The target is a carboxypeptidase regulatory-like domain-containing protein from Planctomycetota.

Target sequence: MWPVVLCGLLLAAMSGCGQAPAGDAPDGKLVSVKGQALFLDKPIPKATVTFHPLAVADNKAKTPFAVVKEDGTFLLTTYRPEDGAPAGEYSVTVSWFKPAKGTSADDGIGEELLPAKYQRPESSGLKVTVKADSSEAVVLKLTR

Starting minibinder sequence: SDDEDLEEFREFMRDQVKLYRELYRRASGGSGDDDDDDEREMRDFIRYNMRDMLRQFRARKAA

Every structure and binding outcome here is a computed prediction, and none has been measured.

The first design makes Arg26Asp and Ala27Leu in the binder's first helix and is predicted to weaken binding. Arg26 packs against the target's Pro81 and forms a salt bridge with Glu82, whereas aspartate, shorter and negatively charged, keeps neither contact. Leu27 reaches beyond the target's Val67 to Lys46 and Lys69, apparently without compensating. The starting sequence remains the working design.

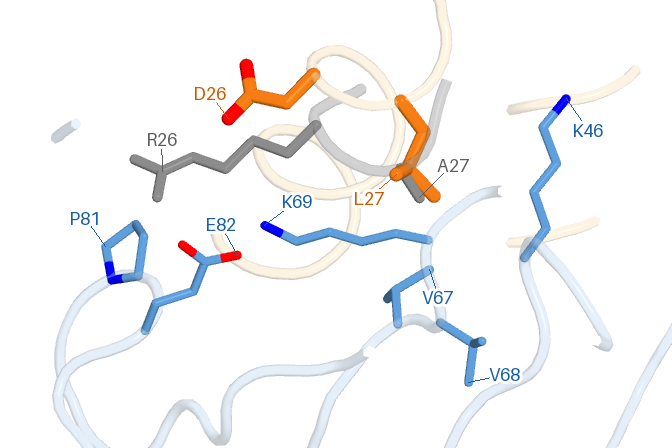
Ala27Leu and Arg26Asp near the target's Val67, Pro81 and Glu82, with old side chains gray, new ones orange and target residues blue. In every panel, a dashed line is a polar contact in that particular model; the description keeps to bonds found in a majority of the models.

Tyr20Arg with Leu23Val underperforms in silico and is set aside. In the first helix, Arg20 still meets the target's Phe65, though probably less favorably than an aromatic ring does. Val23 keeps Leu23's contacts with the target's Phe65, Val67, Thr77 and Pro81 but no longer reaches Glu82.

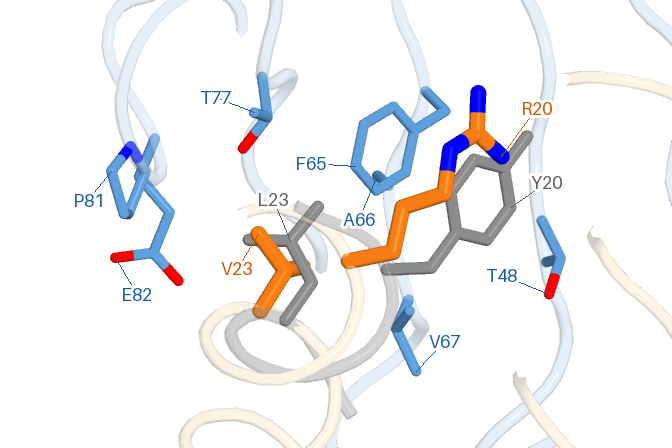
Leu23Val and Tyr20Arg with the target's Phe65, Val67, Thr77 and Pro81.

With Tyr20Lys and Arg60Tyr, predicted affinity is lower, so neither is kept. Lys20 again places a flexible cation against the target's hydrophobic Phe65. In the second helix, Tyr60 packs against the target's Lys60, which arginine only grazes, but the binder loses hydrogen bonds from Gln16 to the target's Lys62 and from Asn49 to its Thr48.

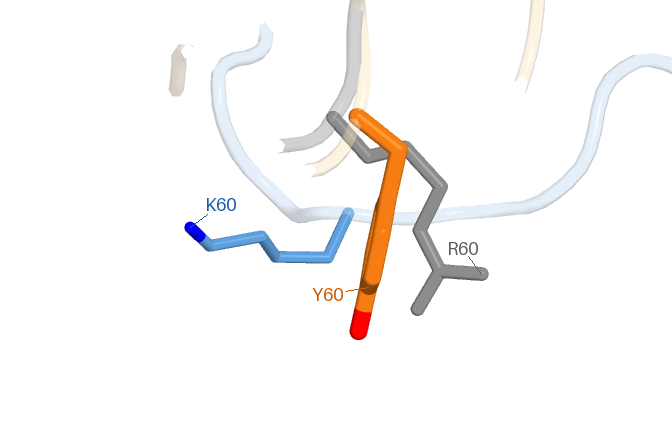
Arg60Tyr beside the target's Lys60.

Phe12Tyr and Glu41Ala leave predicted binding about the same and are not adopted. Tyr12 rests against the target's Lys62 as phenylalanine does, and Ala41, in the second helix, preserves the contact with the target's Pro99. The binder's Gln16 again loses its hydrogen bond while its Arg40 gains one to the target's Gly102 backbone, perhaps an even trade.

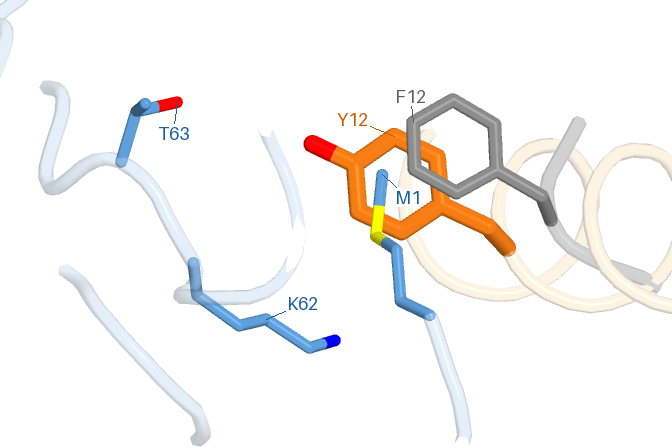
Phe12Tyr near the target's Lys62 and Thr63.

Gln16Ile plus Leu23Thr gives a predicted loss, and the working design stands. Isoleucine cannot make Gln16's side-chain hydrogen bond to the target's Lys62 and finds no lasting contact. Thr23 stays on the target's Phe65 and Val67 and adds Ala66, but lets go of Thr77, Pro81 and Glu82. Its hydroxyl may suit this nonpolar surface poorly.

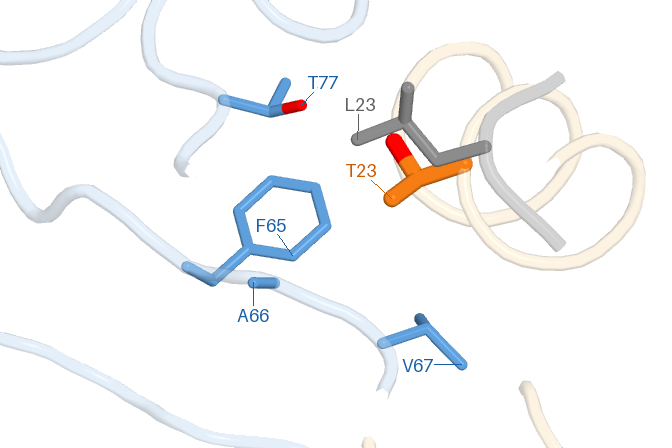
Leu23Thr near the target's Phe65, Ala66, Val67 and Thr77, with the old binder superimposed on the new pose.

Glu7Arg and Leu54Arg, one in each helix, are predicted to strengthen binding, and both enter the working design. Neither position makes a persistent contact with the target before or after, so contacts do not explain the result. The pair makes the binder less negative, which might matter indirectly.

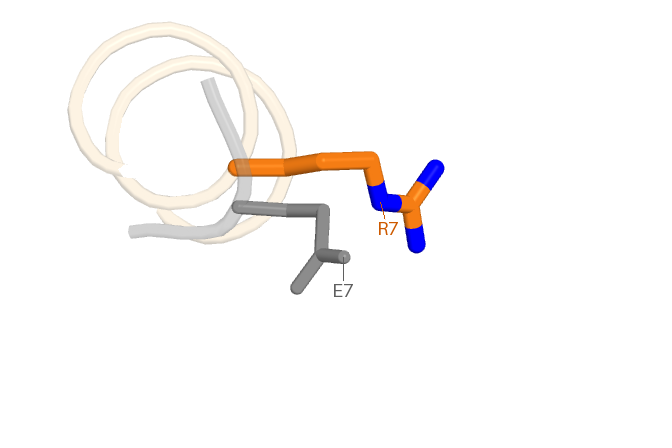
Glu7Arg, with no target residue close enough to be drawn.

With Ser28Tyr and Arg40Ile, the modelled interaction gets weaker, and both are dropped. Ser28 only brushes the target's Lys46, while tyrosine packs against Pro45, Lys46, Lys69 and Glu70 and hydrogen bonds to the target's backbone. Ile40 settles against the target's Thr103, which arginine hardly reaches. However, the binder's Gln16 loses its hydrogen bond and its Arg26 stops packing against the target's Glu82. New contacts do not guarantee a better design.

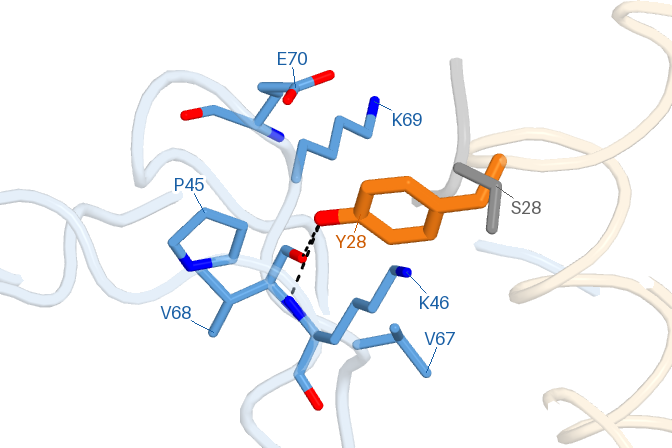
Ser28Tyr among the target's Pro45, Lys46, Val68, Lys69 and Glu70.

Ala27Tyr together with Arg60Leu brings a large predicted loss and is discarded. The binder can no longer be placed on the target with confidence, so there are no new contacts to interpret. Ala27 sits against the target's Val67, where a ring may be too bulky, but removing Arg60's charge near the target's Asn59 and Lys60 could also contribute.

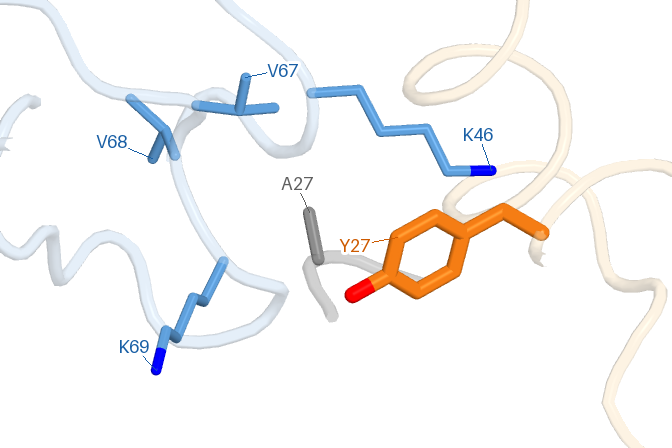
Ala27Tyr near the target's Lys46, Val67 and Lys69, with the variant superimposed on the earlier pose.

The design carrying Glu11Arg and Arg51Pro outperforms the working design in silico and replaces it. Neither site holds a lasting contact with the target in either version, leaving the result unexplained. Proline tends to bend or break helices and might reshape the second one, but the two substitutions cannot be judged separately.

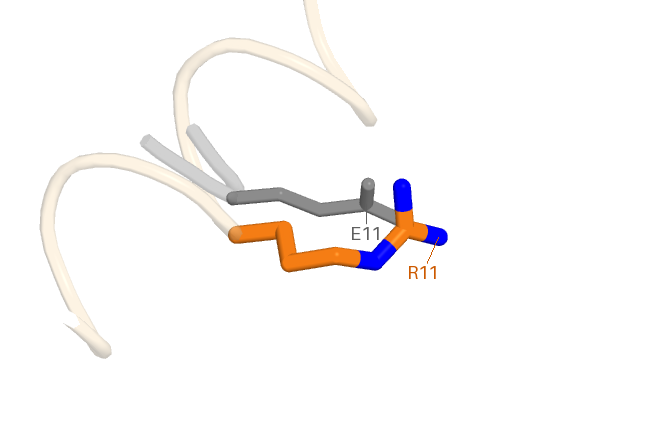
Glu11Arg, with no target residue near enough to appear.

Leu23Ala with Asp44Gln yields a predicted gain, and both are carried forward. Ala23 keeps only the target's Phe65 and Val67 from leucine's broader patch. In the second helix, Asp44 touches the target's Phe97 and Ile109, whereas the longer, neutral glutamine lies along Phe97, Pro99 and Ala100 and hydrogen bonds to the Ala100 backbone. The binder's Arg60 also gains a salt bridge to the target's Asp24, although its Asn49 loses a hydrogen bond. A small residue at 23 may let the helices settle differently, but either substitution could be responsible.

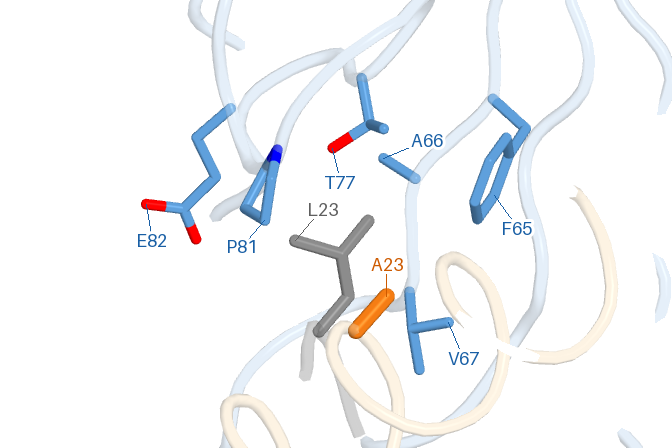
Leu23Ala with the target's Phe65, Val67, Thr77 and Pro81.

Predicted affinity is lower with Ala23Ser and Ala27Thr, so both alanines stay. Ser23 keeps the same target partners, Phe65 and Val67, and Thr27 extends from Val67 to Lys46 and Lys69. Both bring hydroxyls to a hydrophobic strand, which probably costs them water without good replacement bonds. The binder's Glu41 also loses the salt bridge it now makes with the target's Lys46.

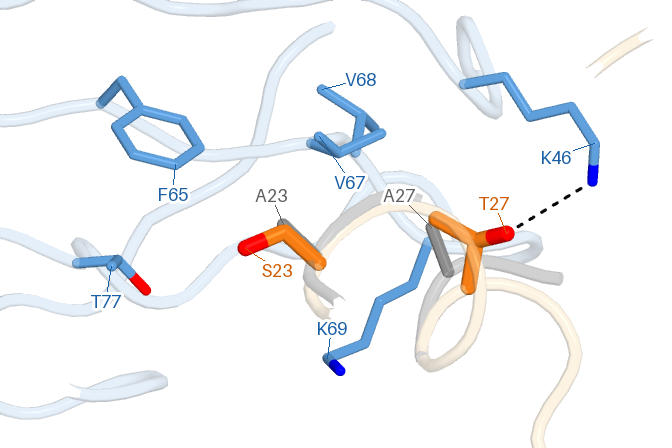
Ala27Thr and Ala23Ser near the target's Lys46, Phe65, Val67 and Lys69.

Glu41Leu and Tyr48Phe, both in the second helix, are predicted to weaken binding greatly and are not retained. Leu41 gives up both the target's Lys46 and Pro99. Phe48 stays on the target's Phe97 but loses Ile109 and, lacking a hydroxyl, the hydrogen bond to Glu112. The binder shifts its pose. Alanine at 41 was tolerated earlier, which casts suspicion on the missing hydroxyl, though that design had no Glu41 salt bridge to lose.

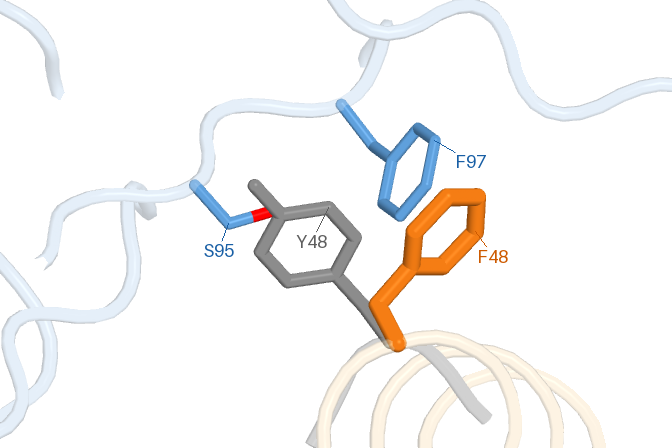
Tyr48Phe near the target's Ser95 and Phe97, with the old binder superimposed on the new pose.

With Gln16Asn and Leu19Phe, the modelled interaction gets much weaker, and the working design is unchanged. Asparagine, one carbon shorter than glutamine, scarcely reaches the target's Lys62. Phe19 meets the same target residues as leucine (Phe65, Thr77, Tyr79 and Arg80), but the binder moves, and its Gln44 stops packing against the target's Pro99 and Ala100. The ring may fit only by displacing the helices.

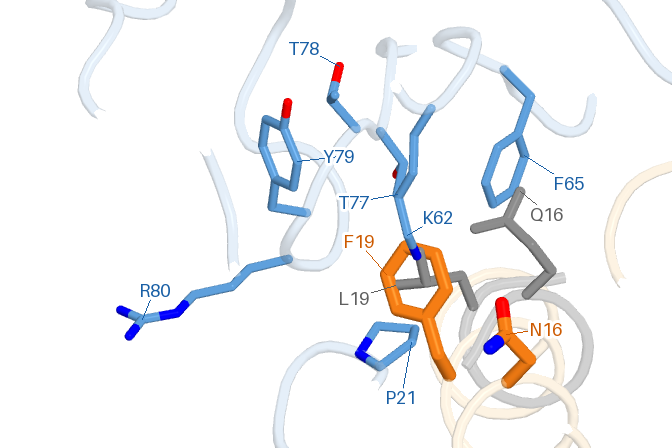
Leu19Phe and Gln16Asn with the target's Lys62, Phe65, Thr77, Tyr79 and Arg80.

Arg26Leu combined with Arg40Met underperforms in silico and is left behind. Leu26 still touches the target's Glu82 but cannot form the salt bridge, and it loses Pro81. Arg40 now hydrogen bonds to the target's Ala100 backbone, whereas methionine merely grazes Gly102. Both sites plausibly benefit from arginine's long reach and polar tip.

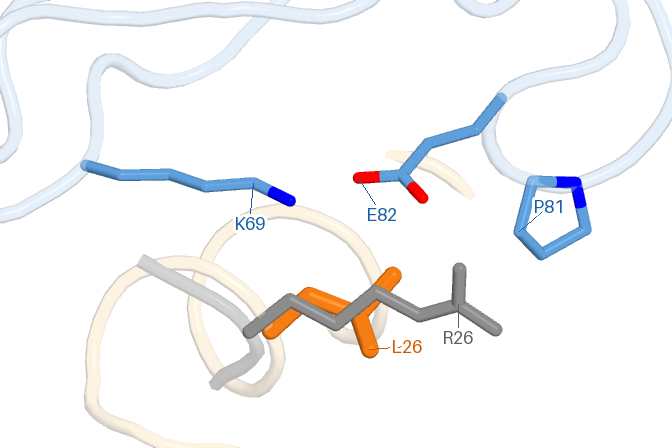
Arg26Leu near the target's Pro81 and Glu82.

A predicted loss follows from Leu19Val and Gln44Lys, and neither is taken up. Val19 retains only the target's Phe65, leaving Thr77, Tyr79 and Arg80. Lys44 remains well engaged, packing against the target's Phe97, Pro99 and Ile109 and bonding to the backbone of Ala100 and Gly102. Lost packing at 19 therefore seems the likelier cause.

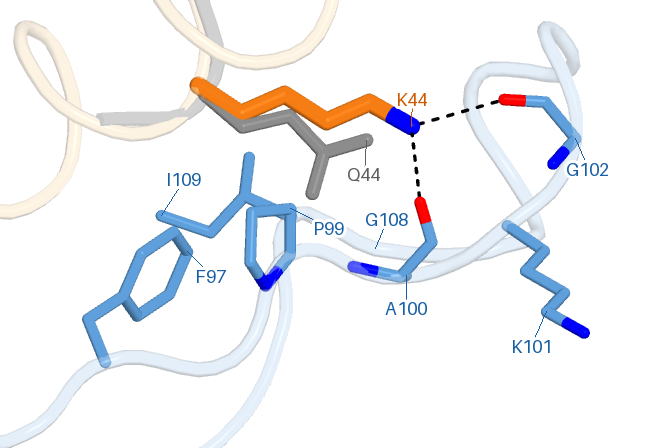
Gln44Lys with the target's Phe97, Pro99, Ala100, Gly102 and Ile109.

Tyr20Arg with Gln56Glu leaves predicted affinity far lower and is rejected. Glu56, in the second helix, adds hydrogen bonds to the target's Thr63, which glutamine only rests against. Arg20 still touches the target's Phe65, but the binder's Ala23 loses that contact and its Gln16 no longer bonds to the target's Lys62. Every design replacing Tyr20 fares worse, suggesting that the ring matters, though it is never changed alone.

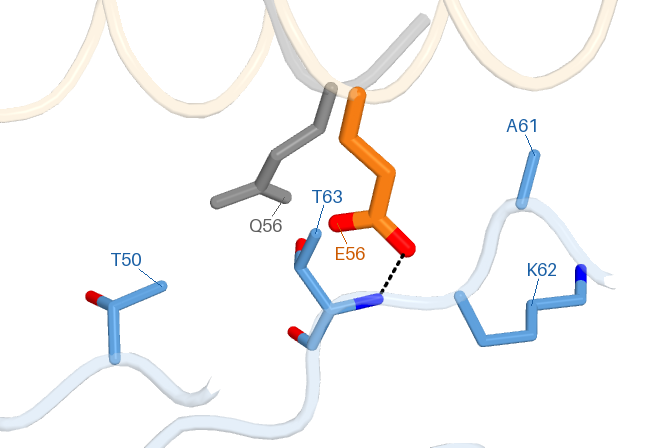
Gln56Glu near the target's Lys62 and Thr63.

The best design overall carries Glu7Arg, Glu11Arg, Leu23Ala, Asp44Gln, Arg51Pro and Leu54Arg. Its predicted binding is far stronger than the start's, and its interface is modelled with confidence.

Final sequence: SDDEDLREFRRFMRDQVKLYREAYRRASGGSGDDDDDDEREMRQFIRYNMPDMRRQFRARKAA

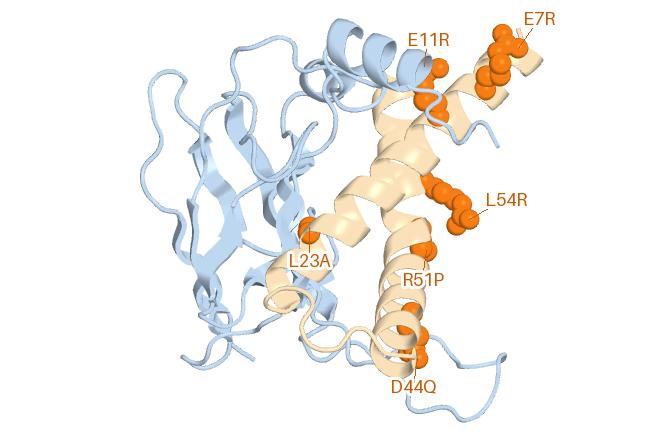
The final complex, with the target pale blue, the binder pale orange and side chains that differ from the start as orange spheres.

Bearing in mind that all substitutions come in pairs, the predictions favor a close, hydrophobic fit over the target's Phe65 and Val67: leucine at binder position 19, tyrosine at 20 and alanines at 23 and 27. The target's loop around Phe97 is best met by Gln44, which bonds to its backbone, and Tyr48, whose hydroxyl reaches the target's Glu112.

Around these patches, the predictions favor long polar side chains. The binder's Gln16, Arg26, Arg40, Glu41 and Arg60 pair with the target's Lys62, Glu82, Ala100 backbone, Lys46 and Asp24, respectively. Arginines at 7, 11 and 54 and proline at 51 accompany predicted gains for reasons the contacts do not reveal.

The predictions argue against a cation at binder position 20, hydroxyls at 23, anything larger than alanine at 27, a smaller or bulkier residue at 19, and trading established polar contacts for extra packing.